Mutating a nanobody against holo-[acyl-carrier-protein] synthase

The target is holo-[acyl-carrier-protein] synthase from Heliobacteriaceae: MDSMAVGCDIVEISRIREAAQRHPRFLRRVFSPAEIAECESRPNPWQSFAARFAAKEAVIKALPAGCSPALTEMEVLRDPAGKPQLFFTGAAAGLVEKSGWNGWSVSLSHDRDHAIATVIAWRTKREEAMRCDL

The starting nanobody, numbered sequentially like the target, is: EVQLVESGGGLVQTGGSLRLSCTASGSITRFLILGWYRQVPGTQYELVAGIFFGGRIDYEDSVKGRFTISRDNAKNTLYLQMNSLKPEDTGMYYCAGLQSRWLSDSWGQGTQVTVSS

Backbone model:
């Protein structure tokens, strides 16, 4: 039984900017209000949007086939230390729970032209958590 | 890359109806955004009606209740039923879609809708 899954995605930063310019509803249909506020607060918001888009695509790749949560319900937000964290809200939380993955980690990076995200999902066997350690 | 081709535009009197069609060269089920846009004053495009990933549908406020977007996934075709047309609906209408893969942005050539008084 698999105990981990991985997803990875890369996106051109300019394509995020162009999508938002040509499709006025792109940002709010892909990103939550909290994500938009956080990305727009940064010096280069398009790098931040691109990285989060890549993270959402990476989450989908780590999920079972046919599992397609709403993009706005897979939130990528920084904690107080500035580290990106994954949060699942609404219907996406239920889909993720049914997938059996009970832990998630994300890492983001970019260069001048591209953003990349890697996502790891894991589960621990319930029986292992209930076993008496020696 | 998916190609989009519009048809169904034309001249119609106020209160009339038109049905626009958009045929895709490939599957239309994986678009983040697939919809109809029209050019507004100032050279910007507005989304008239769109289907988003997950099936959610948005309409521009002035067309709600008069226009209906739909699609036929088996035929890779997107439709816009335009009823109760007004002169202010006159314009060039574009079928456009944004795919999640590579954020590929596809736009048709446009079809003219002219609503006479």
């Amino acid at each position: 039984m698999d105990s981990m899954a991985v997803g990875c995605d890369i996106v051109e930063i300019s394509r995020i900017r162009e999508a938002a310019q040509r499709h006025p509803r792109f940002l709010r249909r892909v990103f939550s209000p909290a994500e938009i506020a956080e990305c727009e607060s940064r010096p280069n918001p398009w790098q931040s949007f691109a990285a989060r888009f890549a993270a959402k695509e990476a989450v989908i790749k780590a999920l079972p086939a046919g599992c397609s949560p709403a993009l706005t319900e897979m939130e990528v937000l920084r904690d107080p230390a500035g580290k990106p964290q994954l949060f699942f809200t609404g219907a996406a939380a239920g889909l993720v729970e049914k997938s059996g993955w009970n832990g998630w980690s994300v890492s983001l990076s970019h260069d001048r032209d591209h953003a990349i995200a890697t996502v790891i999902a894991w589960r621990t066997k319930r029986e292992e958590a209930m076993r008496c350690d020696l | 890359e998916v190609q989009l081709v519009e048809s169904g535009g034309g001249l119609v009197q106020t209160g009339g109806s038109l049905r626009l069609s958009c045929t895709a060269s490939g599957s239309i089920t994986r678009f983040l955004i697939l919809g109809w846009y029209r050019q507004v004053p100032g050279t910007q495009y507005e989304l008239v009606a769109g289907i988003f990933f997950g099936g959610r549908i948005d309409y521009e406020d002035s067309v709600k209740g008069r226009f209906t977007i739909s699609r036929d996934n088996a035929k890779n075709t997107l439709y816009l039923q335009m009823n109760s047309l007004k002169p202010e609906d006159t314009g060039m209408y574009y079928c456009a879609g944004l795919q999640s893969r590579w954020l590929s942005d596809s736009w048709g050539q446009g079809t003219q809708v002219t609503v006479s008084s």

Every structure here is a computed model, and every binding outcome is a prediction rather than a measurement.

Suppose we give the binder Gly97Leu, Leu103Met and Asp105Gly, all in CDR3. Would that be an upgrade? No, the prediction is a steep downgrade. In the starting design, our incumbent, Gly97 grazes target His23, Leu103 rests against target Arg15, Ile16 and Phe53, and Asp105 forms a salt bridge with target Arg22 and a hydrogen bond with His23. The candidate cannot be placed reliably on the target, and we cannot blame any one mutation.

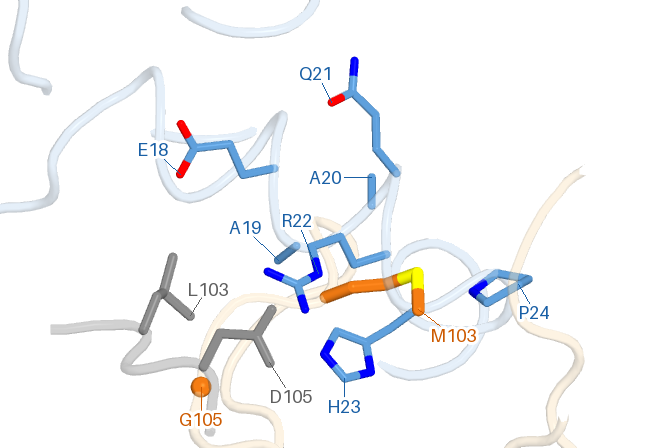
Leu103Met and Asp105Gly are overlaid on the earlier pose near target Arg22 and His23, with old side chains gray, new ones orange and target residues blue. Here and below, any dashes link polar atoms that lie close in one sampled model; only those that persist from model to model count as bonds in the text.

True or false: the Asp58Ser candidate would outperform the incumbent. False, it is predicted to underperform. In CDR2, Asp58 lies against target Arg25 and pairs with its charge. Serine offers only a hydrogen bond, and binder Arg56 also stops packing against target Arg29. A negative charge seems to suit this basic patch better.

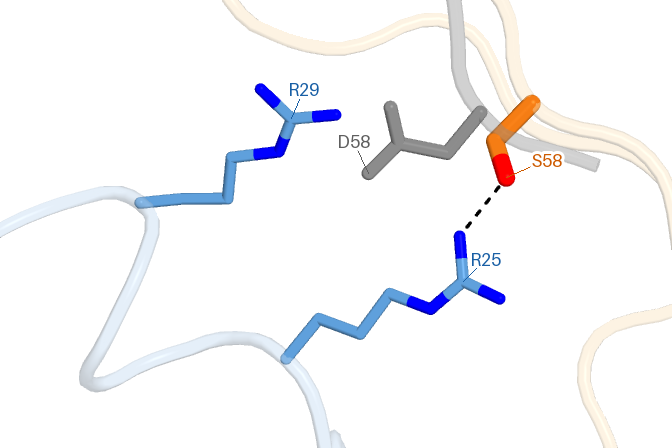
Asp58Ser is shown with target Arg25 and Arg29.

Would Leu32Tyr, Ser100Thr and Asp105Asn together be a gain or a loss for binding? A predicted loss. In CDR1, Tyr32 keeps leucine's contact with target Phe53, reaches Leu71 and hydrogen-bonds to Glu57. But Thr100 in CDR3 gives up serine's faint touch on target Phe53 and Glu57, and the binder's own Phe53 leaves target Ser68. Asn105 still hydrogen-bonds to target His23 but cannot form the salt bridge with Arg22, which is one plausible cost.

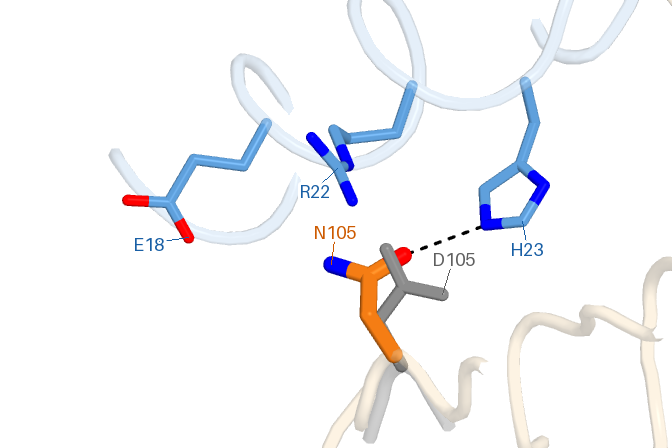
Asp105Asn is shown with target Glu18, Arg22 and His23.

Is this binder improved by Leu103Phe? It appears not; predicted binding worsens sharply. Leucine fits against target Arg15, Ile16 and Phe53, whereas phenylalanine yields no dependable model of the complex. Both are hydrophobic, so the likely trouble is shape: a broad, rigid ring may not fit where a branched chain does.

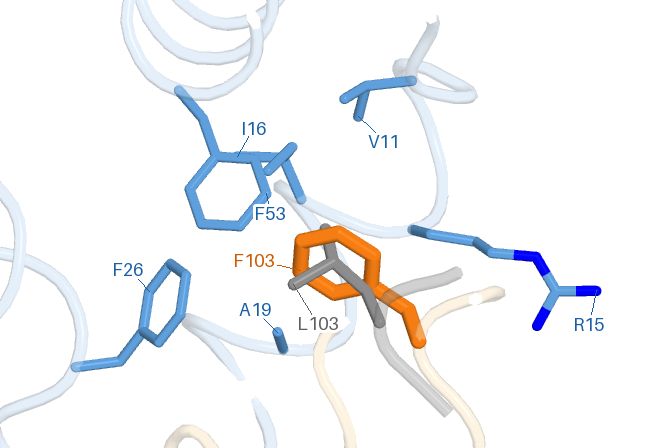
Leu103Phe is shown among target Arg15, Ile16, Phe26 and Phe53.

For binding, is Phe52Met an upgrade or a downgrade? A predicted downgrade. The Phe52 ring in CDR2 lies against both Arg25 and Arg29 of the target, while methionine keeps only Arg29. A flat aromatic face probably spans these arginines better than a slender chain can.

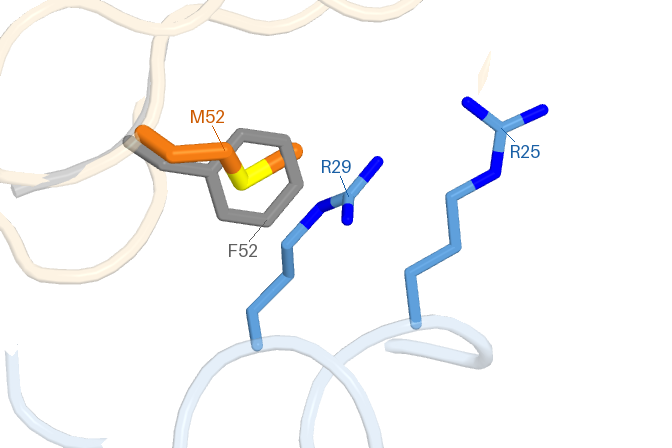
Phe52Met is shown beside target Arg25 and Arg29.

Could you say whether Asp105Gly alone is a favourable change? It is computed to be highly unfavourable. Glycine removes the side chain that engages target Arg22 and His23, and the binder's placement becomes uncertain. The earlier candidate with asparagine here still docked, which suggests that the hydrogen bond, or a backbone less flexible than glycine's, matters alongside the charge.

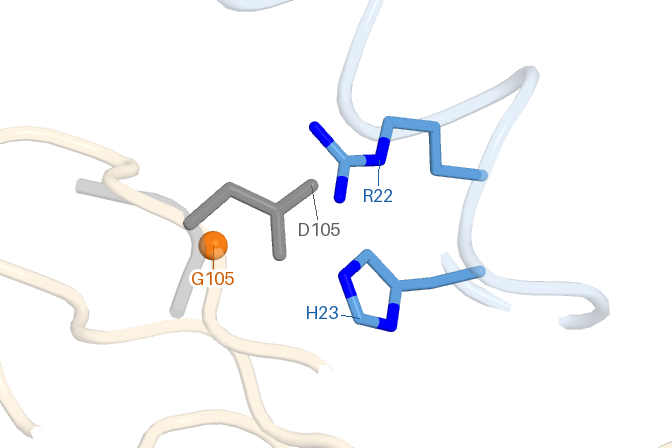
Asp105Gly is shown beside target Arg22 and His23.

Suppose someone swaps in Trp102Gly. Would that be an upgrade? Yes, a predicted upgrade, and this candidate becomes the incumbent. This CDR3 residue hydrogen-bonds to target Arg15 through its backbone, so the bond survives removal of the side chain. That shows why tryptophan may be dispensable, though the contacts do not explain the gain.

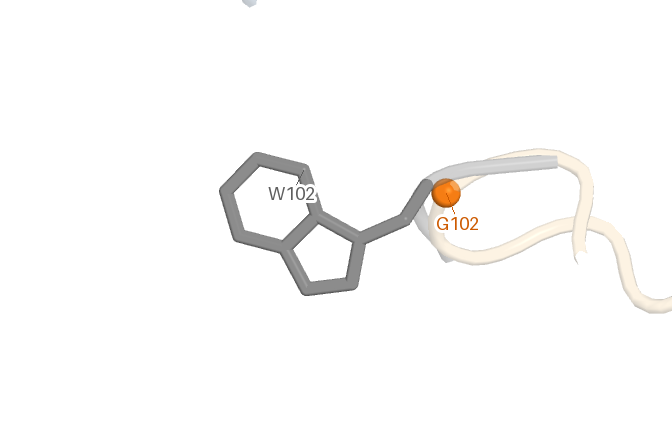
Trp102Gly is shown with no target residue close enough to draw.

True or false: adding Leu32Pro, Ile33Asp and Phe52Leu would beat the incumbent. False, predicted binding falls far short, with no trustworthy docked arrangement. In the incumbent, Leu32 meets target Phe53, its CDR1 neighbour Ile33 meets target His23 and Phe26, and Phe52 covers target Arg25 and Arg29. Proline may distort the loop, aspartate may bury a charge, and leucine lacks the aromatic face, but we cannot separate these effects.

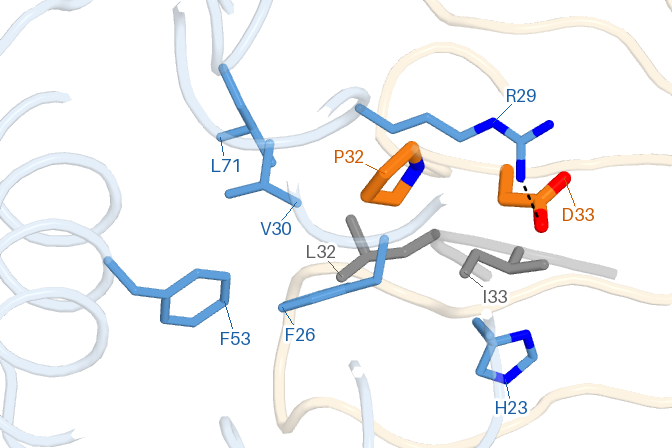
Leu32Pro and Ile33Asp are shown near target His23, Phe26, Val30 and Phe53.

Would Phe31Leu be a gain or a loss? A predicted gain, so it joins Trp102Gly in the incumbent. Neither side chain at this CDR1 position touches the target consistently. Any benefit is presumably indirect, perhaps through the shape of the loop.

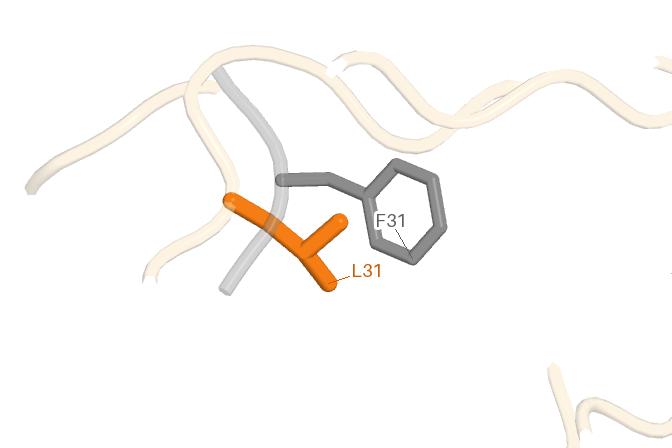
Phe31Leu is shown with no target residue near enough to include.

Is the binder improved by Arg56Tyr, Ser100Asn and Leu103Phe together? It appears not; modelled binding is much worse, and no clear docking emerges. Arg56 in CDR2 had leaned on target Arg29 despite their like charges, and Ser100 had brushed target Phe53 and Glu57. Leu103, which in this incumbent also reaches target Phe26, is the leading suspect, since phenylalanine there was already damaging alone.

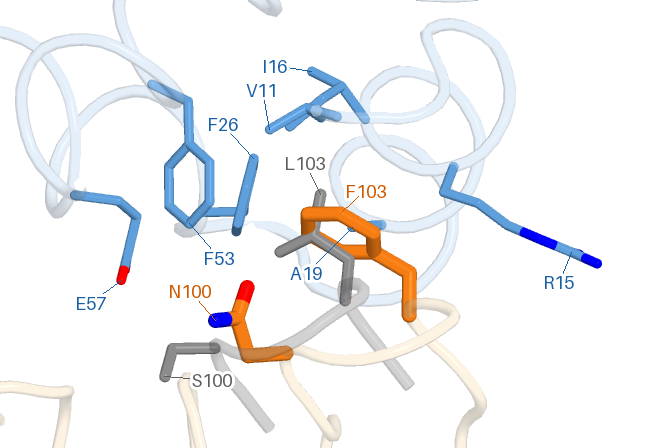
Leu103Phe and Ser100Asn are shown near target Ile16, Phe26, Phe53 and Glu57.

Is a candidate with Arg30Phe, Ser100Ala and Leu103Tyr an upgrade or a downgrade? A large predicted downgrade, without a credible bound structure. Arg30 in the incumbent's CDR1 forms a salt bridge with target Glu57 and touches Ile60, and phenylalanine cannot supply that charge. Alanine trims the lightly engaged Ser100, while tyrosine again puts a ring at binder position 103. Lost charge and crowding could both contribute.

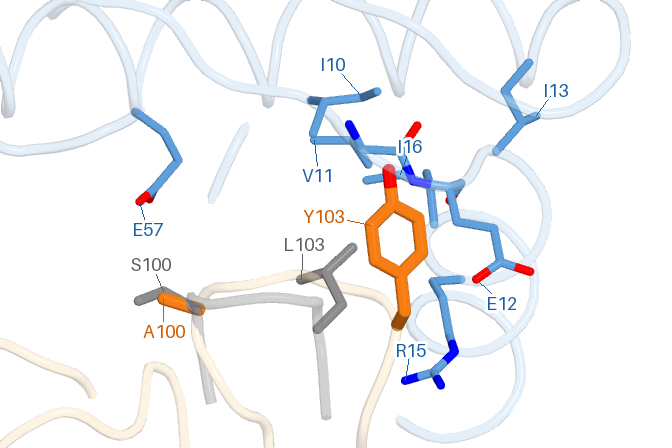
Leu103Tyr and Ser100Ala are overlaid on the earlier pose near target Arg15, Ile16 and Glu57.

Would you call Leu98Ile, Ser100Val and Leu103Thr a favourable combination? The prediction is strongly unfavourable, and leaves the binder's position unresolved. Leu98 in CDR3 had nestled against target Ala19, His23 and Phe26, sharing that last residue with Leu103, while Ser100 made little contact. All three replacements branch close to the backbone and might reshape the loop, and threonine is also shorter and more polar than leucine.

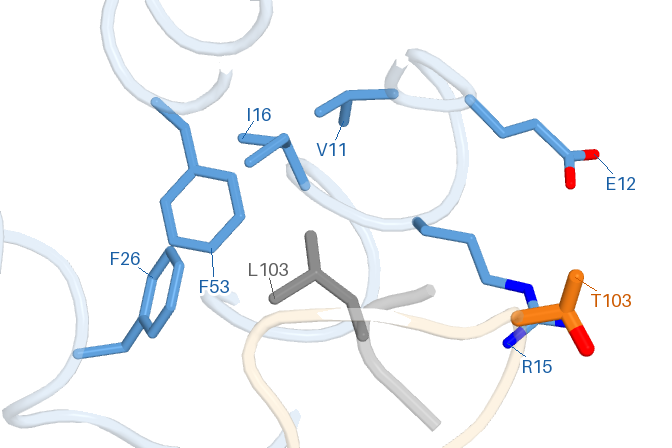
Leu103Thr is overlaid on the earlier pose near target Arg15, Ile16, Phe26 and Phe53.

Suppose we make only Ser100Leu. Would that be an upgrade? No, a predicted downgrade. Leucine presses against target Phe53 and Glu57, which serine only skimmed. Binder Leu32 also gains target Phe26 and Val30, and binder Asp58 gains packing with target Arg29. However, the binder loses Arg30's salt bridge to target Glu57, Phe52's contact with target Arg25 and Gly102's hydrogen bond to target Arg15. Filling one space apparently costs more elsewhere.

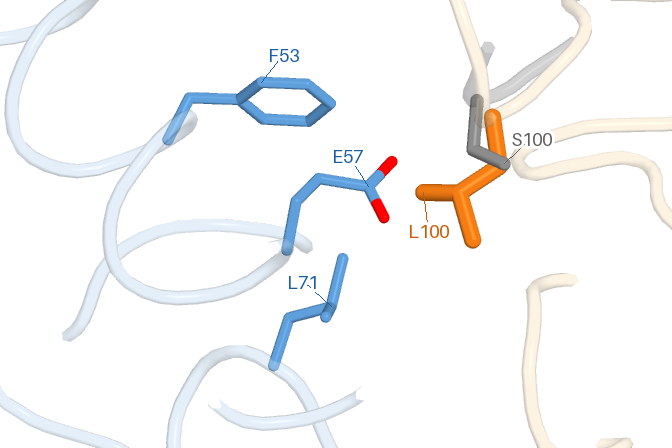
Ser100Leu is shown with target Phe53, Glu57 and Leu71.

True or false: Leu103Ser would outperform the incumbent. False, it is expected to bind far worse, and no convincing complex forms in the model. Small, polar serine probably cannot replace leucine's packing against target Arg15, Ile16, Phe26 and Phe53. Since phenylalanine also fares badly, this site seems to demand both hydrophobicity and a particular shape.

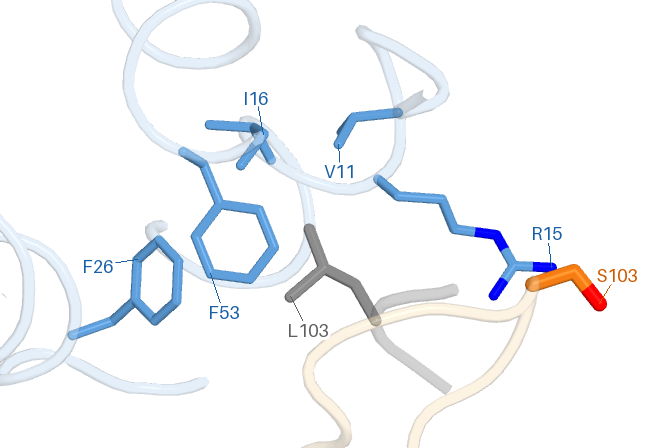
Leu103Ser is overlaid on the earlier pose among target Arg15, Ile16, Phe26 and Phe53.

Would the binder mutations Phe52Tyr, Phe53Arg and Ser100Met be a gain or a loss? A predicted gain, and all three are kept. Tyr52 preserves the ring against target Arg25 and Arg29. Binder Phe53 in CDR2 had rested on target Ser68 and Leu71; arginine keeps Leu71 and hydrogen-bonds to Ser68 and the Pro69 backbone. Met100 extends beyond serine's light touch to lie against target Phe53, Glu57 and Leu71. As with Ser100Leu, binder Leu32 gains target Phe26 and Val30 and binder Arg30 loses its salt bridge, but now the contacts of binder positions 52 and 102 survive. Methionine's flexibility may help, as may the new hydrogen bonds, though no candidate isolates either.

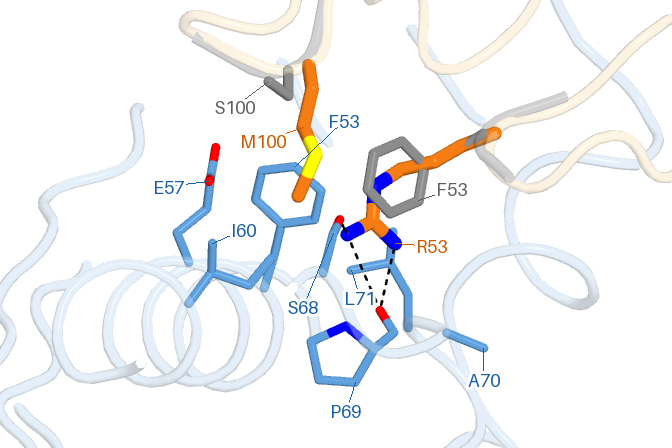
Phe53Arg and Ser100Met are shown with target Phe53, Glu57, Ser68, Pro69 and Leu71.

The best design overall carries Phe31Leu, Phe52Tyr, Phe53Arg, Ser100Met and Trp102Gly. It is predicted to bind far better than the start, with a confidently modelled interface.

Its sequence is: EVQLVESGGGLVQTGGSLRLSCTASGSITRLLILGWYRQVPGTQYELVAGIYRGGRIDYEDSVKGRFTISRDNAKNTLYLQMNSLKPEDTGMYYCAGLQMRGLSDSWGQGTQVTVSS

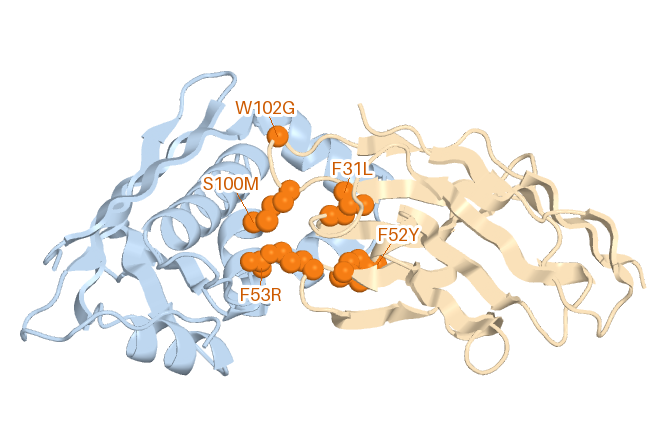
The final complex shows the target in pale blue and the binder in pale orange, with side chains that differ from the start as orange spheres.

So what does this target want? The predictions favour aliphatic side chains at binder positions 32, 33, 98 and 103, covering the patch around target Phe26 and Phe53, with leucine specifically at 103. They favour aspartates at binder positions 58 and 105, the first facing target Arg25 and Arg29, the second Arg22 and His23, and an aromatic ring at binder position 52. The binder's framework residues Tyr37, Leu47 and Trp107 also meet this stretch, though none was varied.

The predictions also favour Leu31 and Gly102 in the binder, and Tyr52, Arg53 and Met100 as a set. They argue against removing those aspartates, putting a ring or a small polar residue at position 103, and adding local packing at the expense of established contacts elsewhere.